The target is an ACT domain-containing protein from Eubacteriales, possibly a single domain of it.

Target sequence: MERTLRAFIPNEPEVMMRVLALLKRKGYQMSKILMEESTMEAGAWLHITFNAESPLFSGAVNTLCKVVDVSAVEEVD

Starting nanobody, numbered sequentially: QVQLQESGGGLVQAGGSLRLSCAVSGSNIRILMVGWYRQAPGKQREFVASIKSGGTINYRDSVKGRFTISRDNAKNTVYLQMNSLKPEDTAVYYCNALVQDLDNPDDYGLYWGQGTQVTVSS

The predicted pose of the binder on its target:
Amino acid sequence: MERTLRAFIPNEPEVMMRVLALLKRKGYQMSKILMEESTMEAGAWLHITFNAESPLFSGAVNTLCKVVDVSAVEEVD
Amino acid sequence: QVQLQESGGGLVQAGGSLRLSCAVSGSNIRILMVGWYRQAPGKQREFVASIKSGGTINYRDSVKGRFTISRDNAKNTVYLQMNSLKPEDTAVYYCNALVQDLDNPDDYGLYWGQGTQVTVSS
């Protein structure tokens, strides 16, 4: 079953690329990727949907939580 | 079941300080991240600060240097020390926690507290 995380990051291409590259290196297959700039504060929500063949979802959550520039992580429906 | 309880809010004059607490309870859980958010009447909830299990801390730019987030792992409690308070800091402050259920380790939940009012008068 597909599951979606969103992470709050600086609205900088380098940060997004680093997050995605890290998840790819750990074997995550991402079926949807959406970056939504925040109008309320500097930064963006990066939405990542993982397909059913990805490693355990818990590993993706832990990976995002360890990235210095990720200030929030939430699972979304 | 996971529950969050904020405390420490109140009325304070501008320039003053308050310390908020967020106590997280639950059996067989791992707390991955605790965040503080705030919401003033008629406005959207906004991020204030977060602390991750690995110790990484992030702040909203407008509170950097004035607010300090910290944790006491023995008590599963996260604190927000708010110094040099300004009237624009007036809001209900909420904590949330991203929590892993160790009985079902691929299950994650985001839990919110009920909020604590902070009022800063000029």

All structures and binding outcomes described here are computational predictions rather than measurements.

The first mutant carries Met33→Trp in the binder's CDR1. The starting design, which serves as the reference, cannot be placed reliably on the target, so Met33 has no assignable contacts. With this substitution, the binder is predicted to underperform the reference. Its placement remains uncertain, leaving no structural explanation.

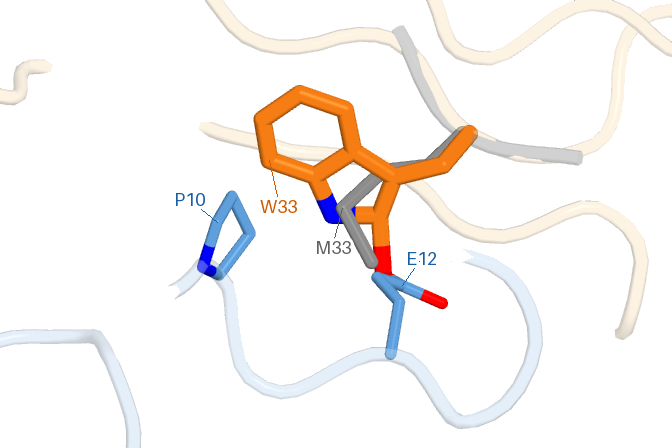
Met33→Trp near target Pro10 and Glu12, with the old binder overlaid on the new pose (old side chain gray, new orange, target residues blue). Here and below, any dashes link polar atoms that lie close in one sampled model; the discussion ignores those that don't recur across predictions.

Asp106→Ala removes a CDR3 carboxylate whose partners are likewise undefined. The mutant is predicted to bind less tightly than the reference. It also lacks a reliable pose, and the starting design is retained.

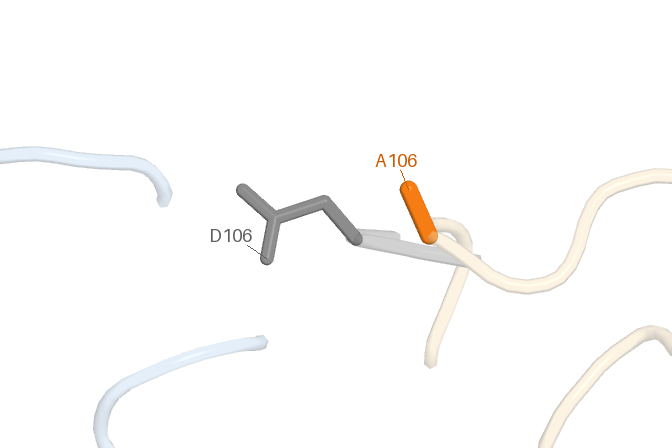
Asp106→Ala, with the old binder overlaid on the new pose and no target residue close enough to draw.

Val99→Thr + Tyr108→Phe alters two CDR3 residues, again without assignable contacts. Taken together, the substitutions are predicted to favor binding, and this mutant becomes the reference. A defined pose emerges, with Phe108 against the target's helical Phe57, Ser58 and Val61, while Thr99 makes no persistent contact. A ring without a hydroxyl may suit this largely nonpolar patch, although neither substitution is tested alone.

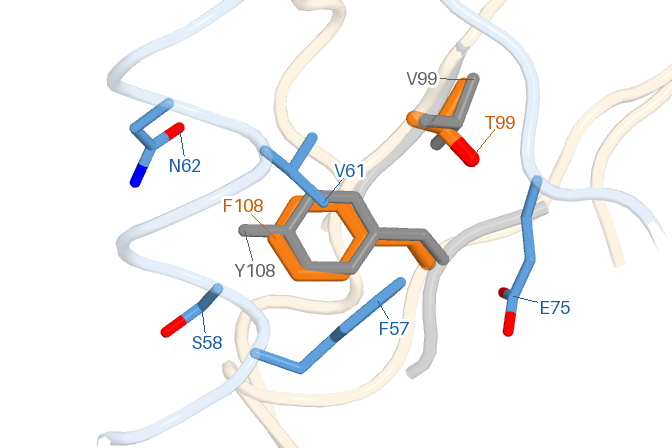
Val99→Thr + Tyr108→Phe with target Phe57, Ser58, Val61, Asn62 and Glu75.

Pro105→Val + Asp106→Gly changes adjacent CDR3 residues. Pro105 only grazes target Ser58. Asp106 forms a salt bridge and a backbone hydrogen bond with target Arg3, lies against Leu56 and Phe57, and hydrogen-bonds to the backbone of Phe57 and Ser58. The predicted interaction suffers greatly, and the pose becomes uncertain. Losing the carboxylate is a plausible cause, though exchanging proline and introducing glycine could also loosen the loop.

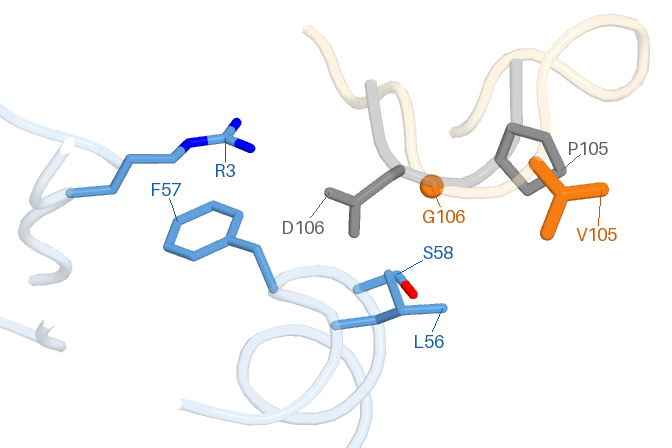
Pro105→Val + Asp106→Gly overlaid on the earlier pose, with target Arg3, Leu56, Phe57 and Ser58.

Leu32→Trp + Asp106→Gly pairs the same glycine with a change in CDR1, where Leu32 lightly touches target Val61, Asn62 and Cys65. In this mutant, predicted binding is far weaker than in the reference, and no dependable pose remains. The shared Asp106→Gly is the common suspect, but the bulky tryptophan may contribute.

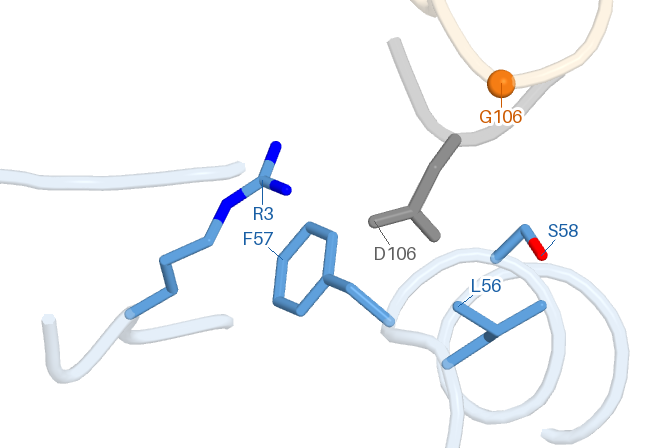
Asp106→Gly overlaid on the earlier pose, with target Arg3, Leu56, Phe57 and Ser58.

Leu110→Ile rearranges a CDR3 side chain that rests on Glu74 in a target strand. The prediction indicates a poorer binder, which can no longer be placed with confidence. Since the two residues are isomers, shape probably matters: isoleucine branches closer to the backbone and may fit less well.

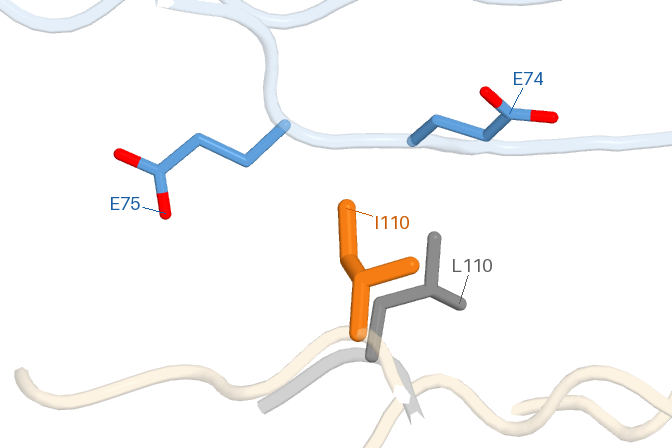
Leu110→Ile with target Glu74 and Glu75.

Leu110→Phe puts an aromatic ring at the same contact with target Glu74. With it in place, the binder is predicted to roughly match the reference, and leucine stays. Phe110 also rests on Glu74, suggesting that either residue can cover the glutamate's aliphatic stem and that extra bulk adds little.

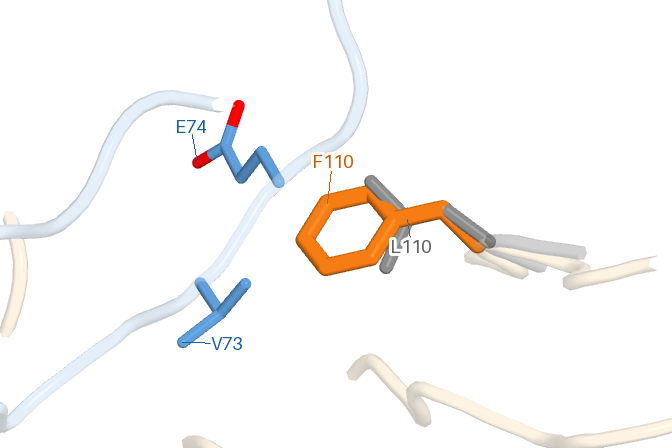
Leu110→Phe with target Val73 and Glu74.

Asp106→Thr replaces the carboxylate that links target Arg3 to the backbone of Phe57 and Ser58. This mutant is predicted to bind far less tightly than the reference, and its pose is unresolved. A short, neutral hydroxyl side chain seems a poor stand-in for a carboxylate, which can accept several hydrogen bonds at once.

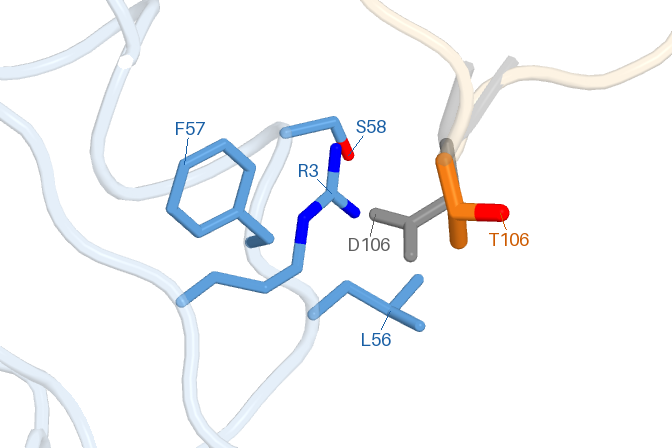
Asp106→Thr with target Arg3, Leu56, Phe57 and Ser58.

Lys52→Leu alters a CDR2 residue that lies against target Cys65 and hydrogen-bonds to the backbone of Cys65, Val67 and Val70. On its own, the substitution is predicted to disfavor binding strongly, and the mutant has no reliable placement. Lysine's ammonium group probably satisfies backbone carbonyls where the target's helix gives way to a loop, which leucine cannot do.

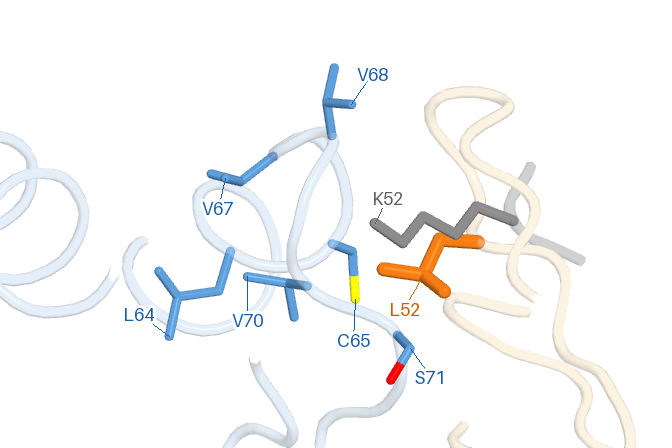
Lys52→Leu with target Leu64, Cys65, Val67, Val68, Val70 and Ser71.

Thr56→Ile modifies a CDR2 residue that just reaches Val68 in that target loop. The predicted interaction is essentially unaffected, so the reference stands. Ile56 makes fuller contact with Val68, but added nonpolar contact here seems to be worth little.

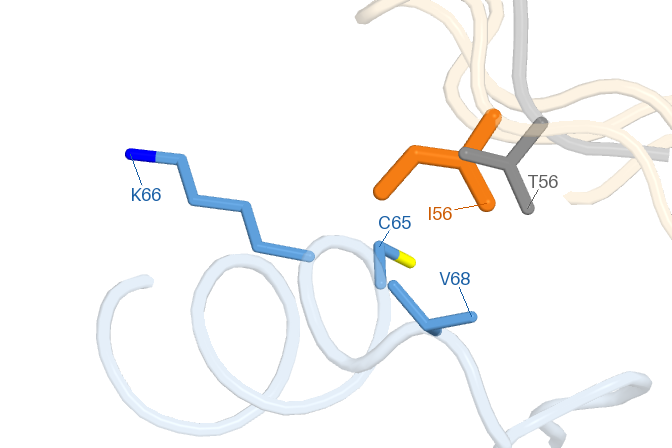
Thr56→Ile with target Cys65, Lys66 and Val68.

Thr56→His + Leu98→Phe revisits that position and also changes CDR3 Leu98, which contacts target Val73. Predicted binding is stronger than in the reference, and both substitutions are carried forward. His56 rests on Val68, while Phe98 spans Val61 and Cys65 of the helix and Val73 and Glu74 of the strand. The gain comes despite Lys52 losing its hydrogen bond to Cys65, and Asp106 its hydrogen bond and side-chain packing with Phe57. Better filling between helix and strand is a likely reason, although histidine's share cannot be separated.

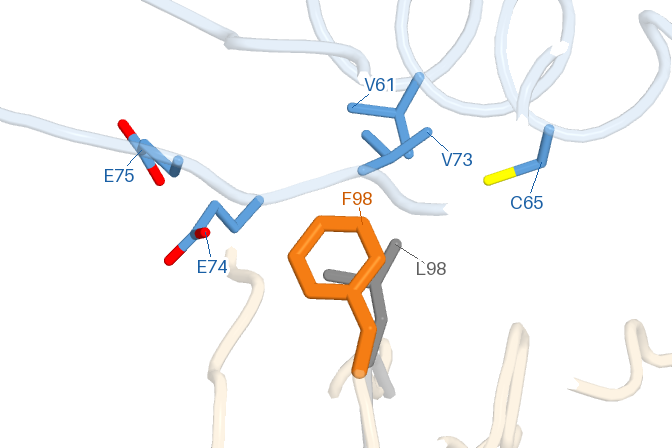
Leu98→Phe with target Val61, Cys65, Val73, Glu74 and Glu75.

Phe108→Trp enlarges the binder's ring against target Phe57, Ser58 and Val61. The prediction points to a much poorer binder, without a settled pose. The indole may be too large for a site that accommodates a phenyl ring.

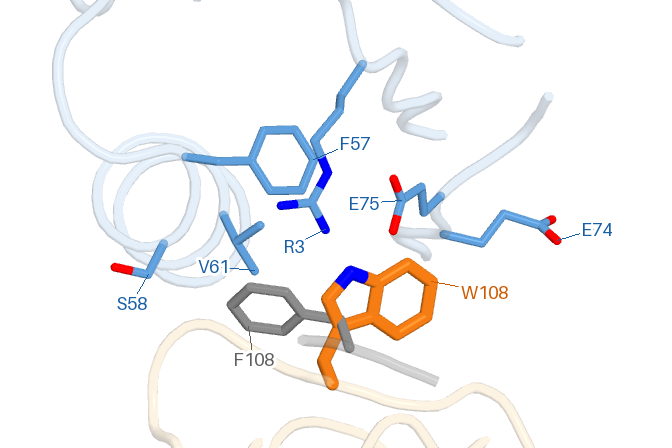
Phe108→Trp overlaid on the earlier pose, with target Arg3, Phe57, Ser58, Val61, Glu74 and Glu75.

Asp107→Ala removes a CDR3 charge that makes only marginal contact with target Arg3. With this substitution, the binder is predicted to outbind the reference and replaces it. Ala107 has no lasting target contact, so contacts do not explain the gain; an effect on loop conformation is possible.

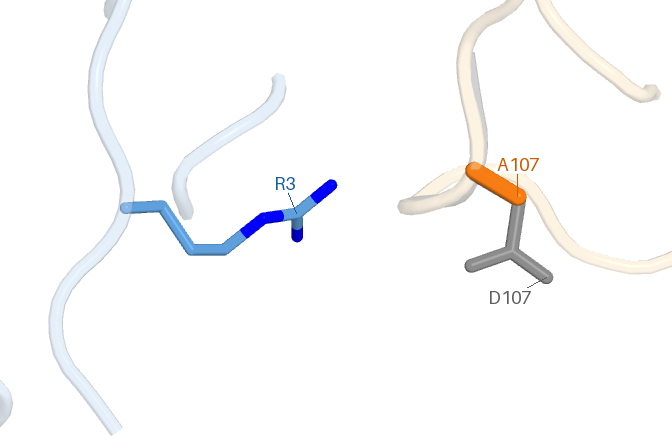
Asp107→Ala with target Arg3.

Ser50→Gln + Ala107→Gly changes CDR2 Ser50, which hydrogen-bonds to the backbone of target Ser71, along with the noncontacting Ala107. The mutant is predicted to bind much less tightly than the reference. Gln50 keeps the hydrogen bond and Gly107 brushes Arg3, but other contacts shift. Binder Met33 trades Ser71 for Cys65 and Val73, Phe47 leaves Ser71, Lys52 leaves Cys65, and Asp106 gains Leu56. The longer glutamine may displace its neighbors, or glycine may make CDR3 too flexible.

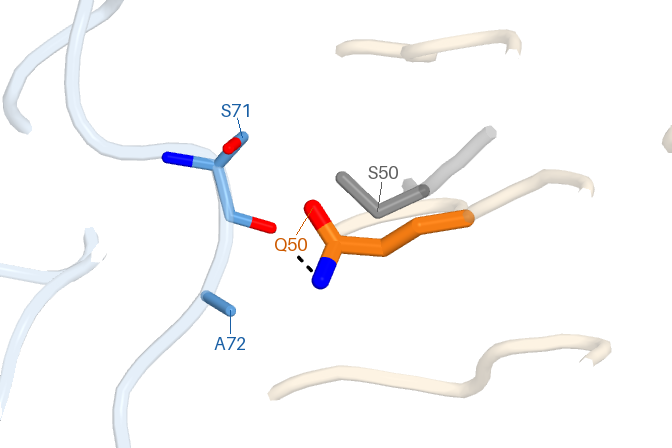
Ser50→Gln with target Ser71 and Ala72.

Leu110→Ala shortens the side chain resting on target Glu74. Taken alone, it is predicted to disfavor binding strongly. Ala110 no longer holds that contact. Together with the isoleucine and phenylalanine mutants, this suggests a need for nonpolar reach without branching next to the backbone.

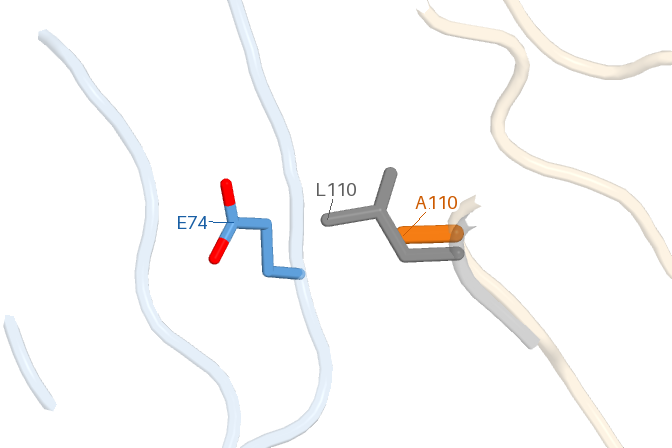
Leu110→Ala with target Glu74.

Asp106→Glu lengthens the acidic residue, which at this stage has its salt bridge and backbone hydrogen bond with target Arg3 and a hydrogen bond to the Ser58 backbone. The predicted interaction benefits, and the mutant becomes the reference. Glu106 gives up the salt bridge but keeps the backbone bond to Arg3. It lies against Leu56 and Ser58 and hydrogen-bonds to the backbone of Phe57 and Ser58, as well as to the Ser58 side chain. Capping the start of the helix, which alanine and glycine side chains cannot do and threonine may be too short to do, thus seems more important than pairing with Arg3.

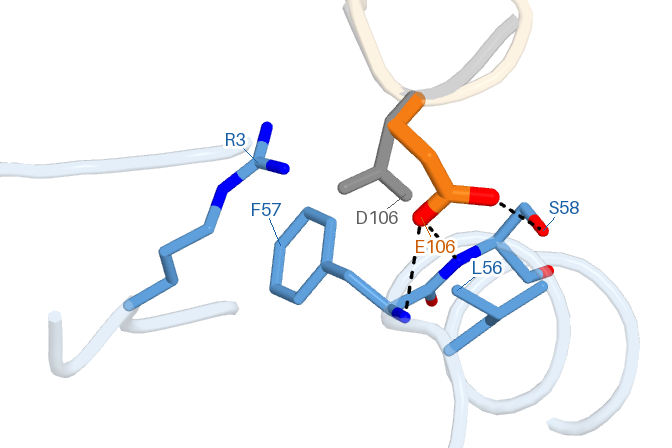
Asp106→Glu with target Arg3, Leu56, Phe57 and Ser58.

Lys52→Trp + Asn58→Tyr introduces two aromatic residues into CDR2. Lys52 contacts target Cys65 and hydrogen-bonds to the backbone of Val67 and Val70, while Asn58 rests on Ser71. In this mutant, predicted binding is far weaker than in the reference, and the pose is indeterminate. Loss of the ammonium group could account for this, as with Lys52→Leu, though crowding by either ring remains possible.

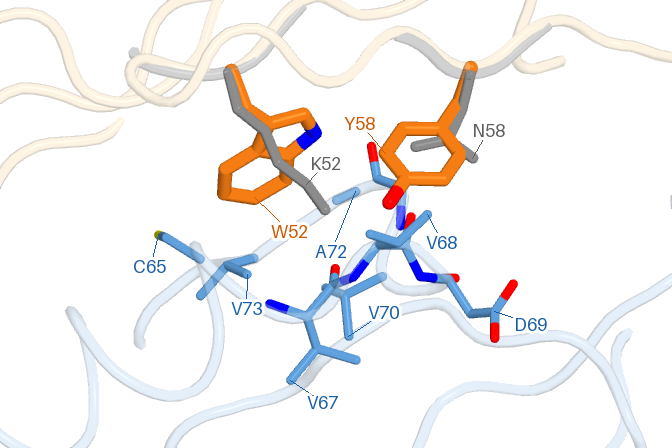
Lys52→Trp + Asn58→Tyr overlaid on the earlier pose, with target Cys65 and Val67 through Val73.

The best design overall carries Thr56→His + Leu98→Phe + Val99→Thr + Asp106→Glu + Asp107→Ala + Tyr108→Phe. It has a confidently modelled interface and is predicted to bind far better than the starting nanobody.

Final sequence: QVQLQESGGGLVQAGGSLRLSCAVSGSNIRILMVGWYRQAPGKQREFVASIKSGGHINYRDSVKGRFTISRDNAKNTVYLQMNSLKPEDTAVYYCNAFTQDLDNPEAFGLYWGQGTQVTVSS

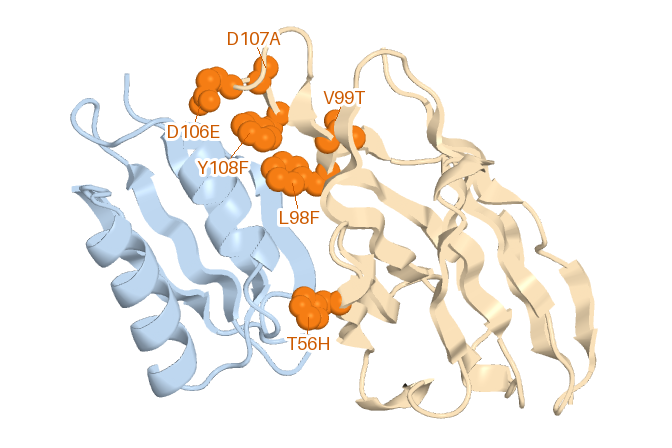
The final complex, with the target pale blue, the binder pale orange and side chains that differ from the start as orange spheres.

Against this target, the predictions favor nonpolar contacts along the helix and neighboring strand, with polar anchors at both ends of the helix. The anchors are a carboxylate at binder position 106, preferably glutamate, for the backbone of target Phe57 and Ser58, and lysine at 52 for the backbone of Val67 and Val70. The preferred nonpolar residues are phenylalanine at 108 against Phe57, Ser58 and Val61, phenylalanine at 98 against Val61, Val73 and Glu74, and leucine or phenylalanine at 110 against Glu74. Both retained phenylalanines arose in paired substitutions, so their individual benefits are inferred.

Around this core, binder Ser50 hydrogen-bonds to the target's Ser71 backbone, position 56 tolerates varied side chains beside Val68, and alanine is favored over aspartate at 107. Framework Gln44, Phe47 and Arg60 engage target Met40 and Glu41, Arg60 through a salt bridge, but are not varied here. The predictions argue against removing the carboxylate at 106, replacing Lys52 with a hydrophobic residue, enlarging 108 to tryptophan, and placing a small or β-branched side chain at 110.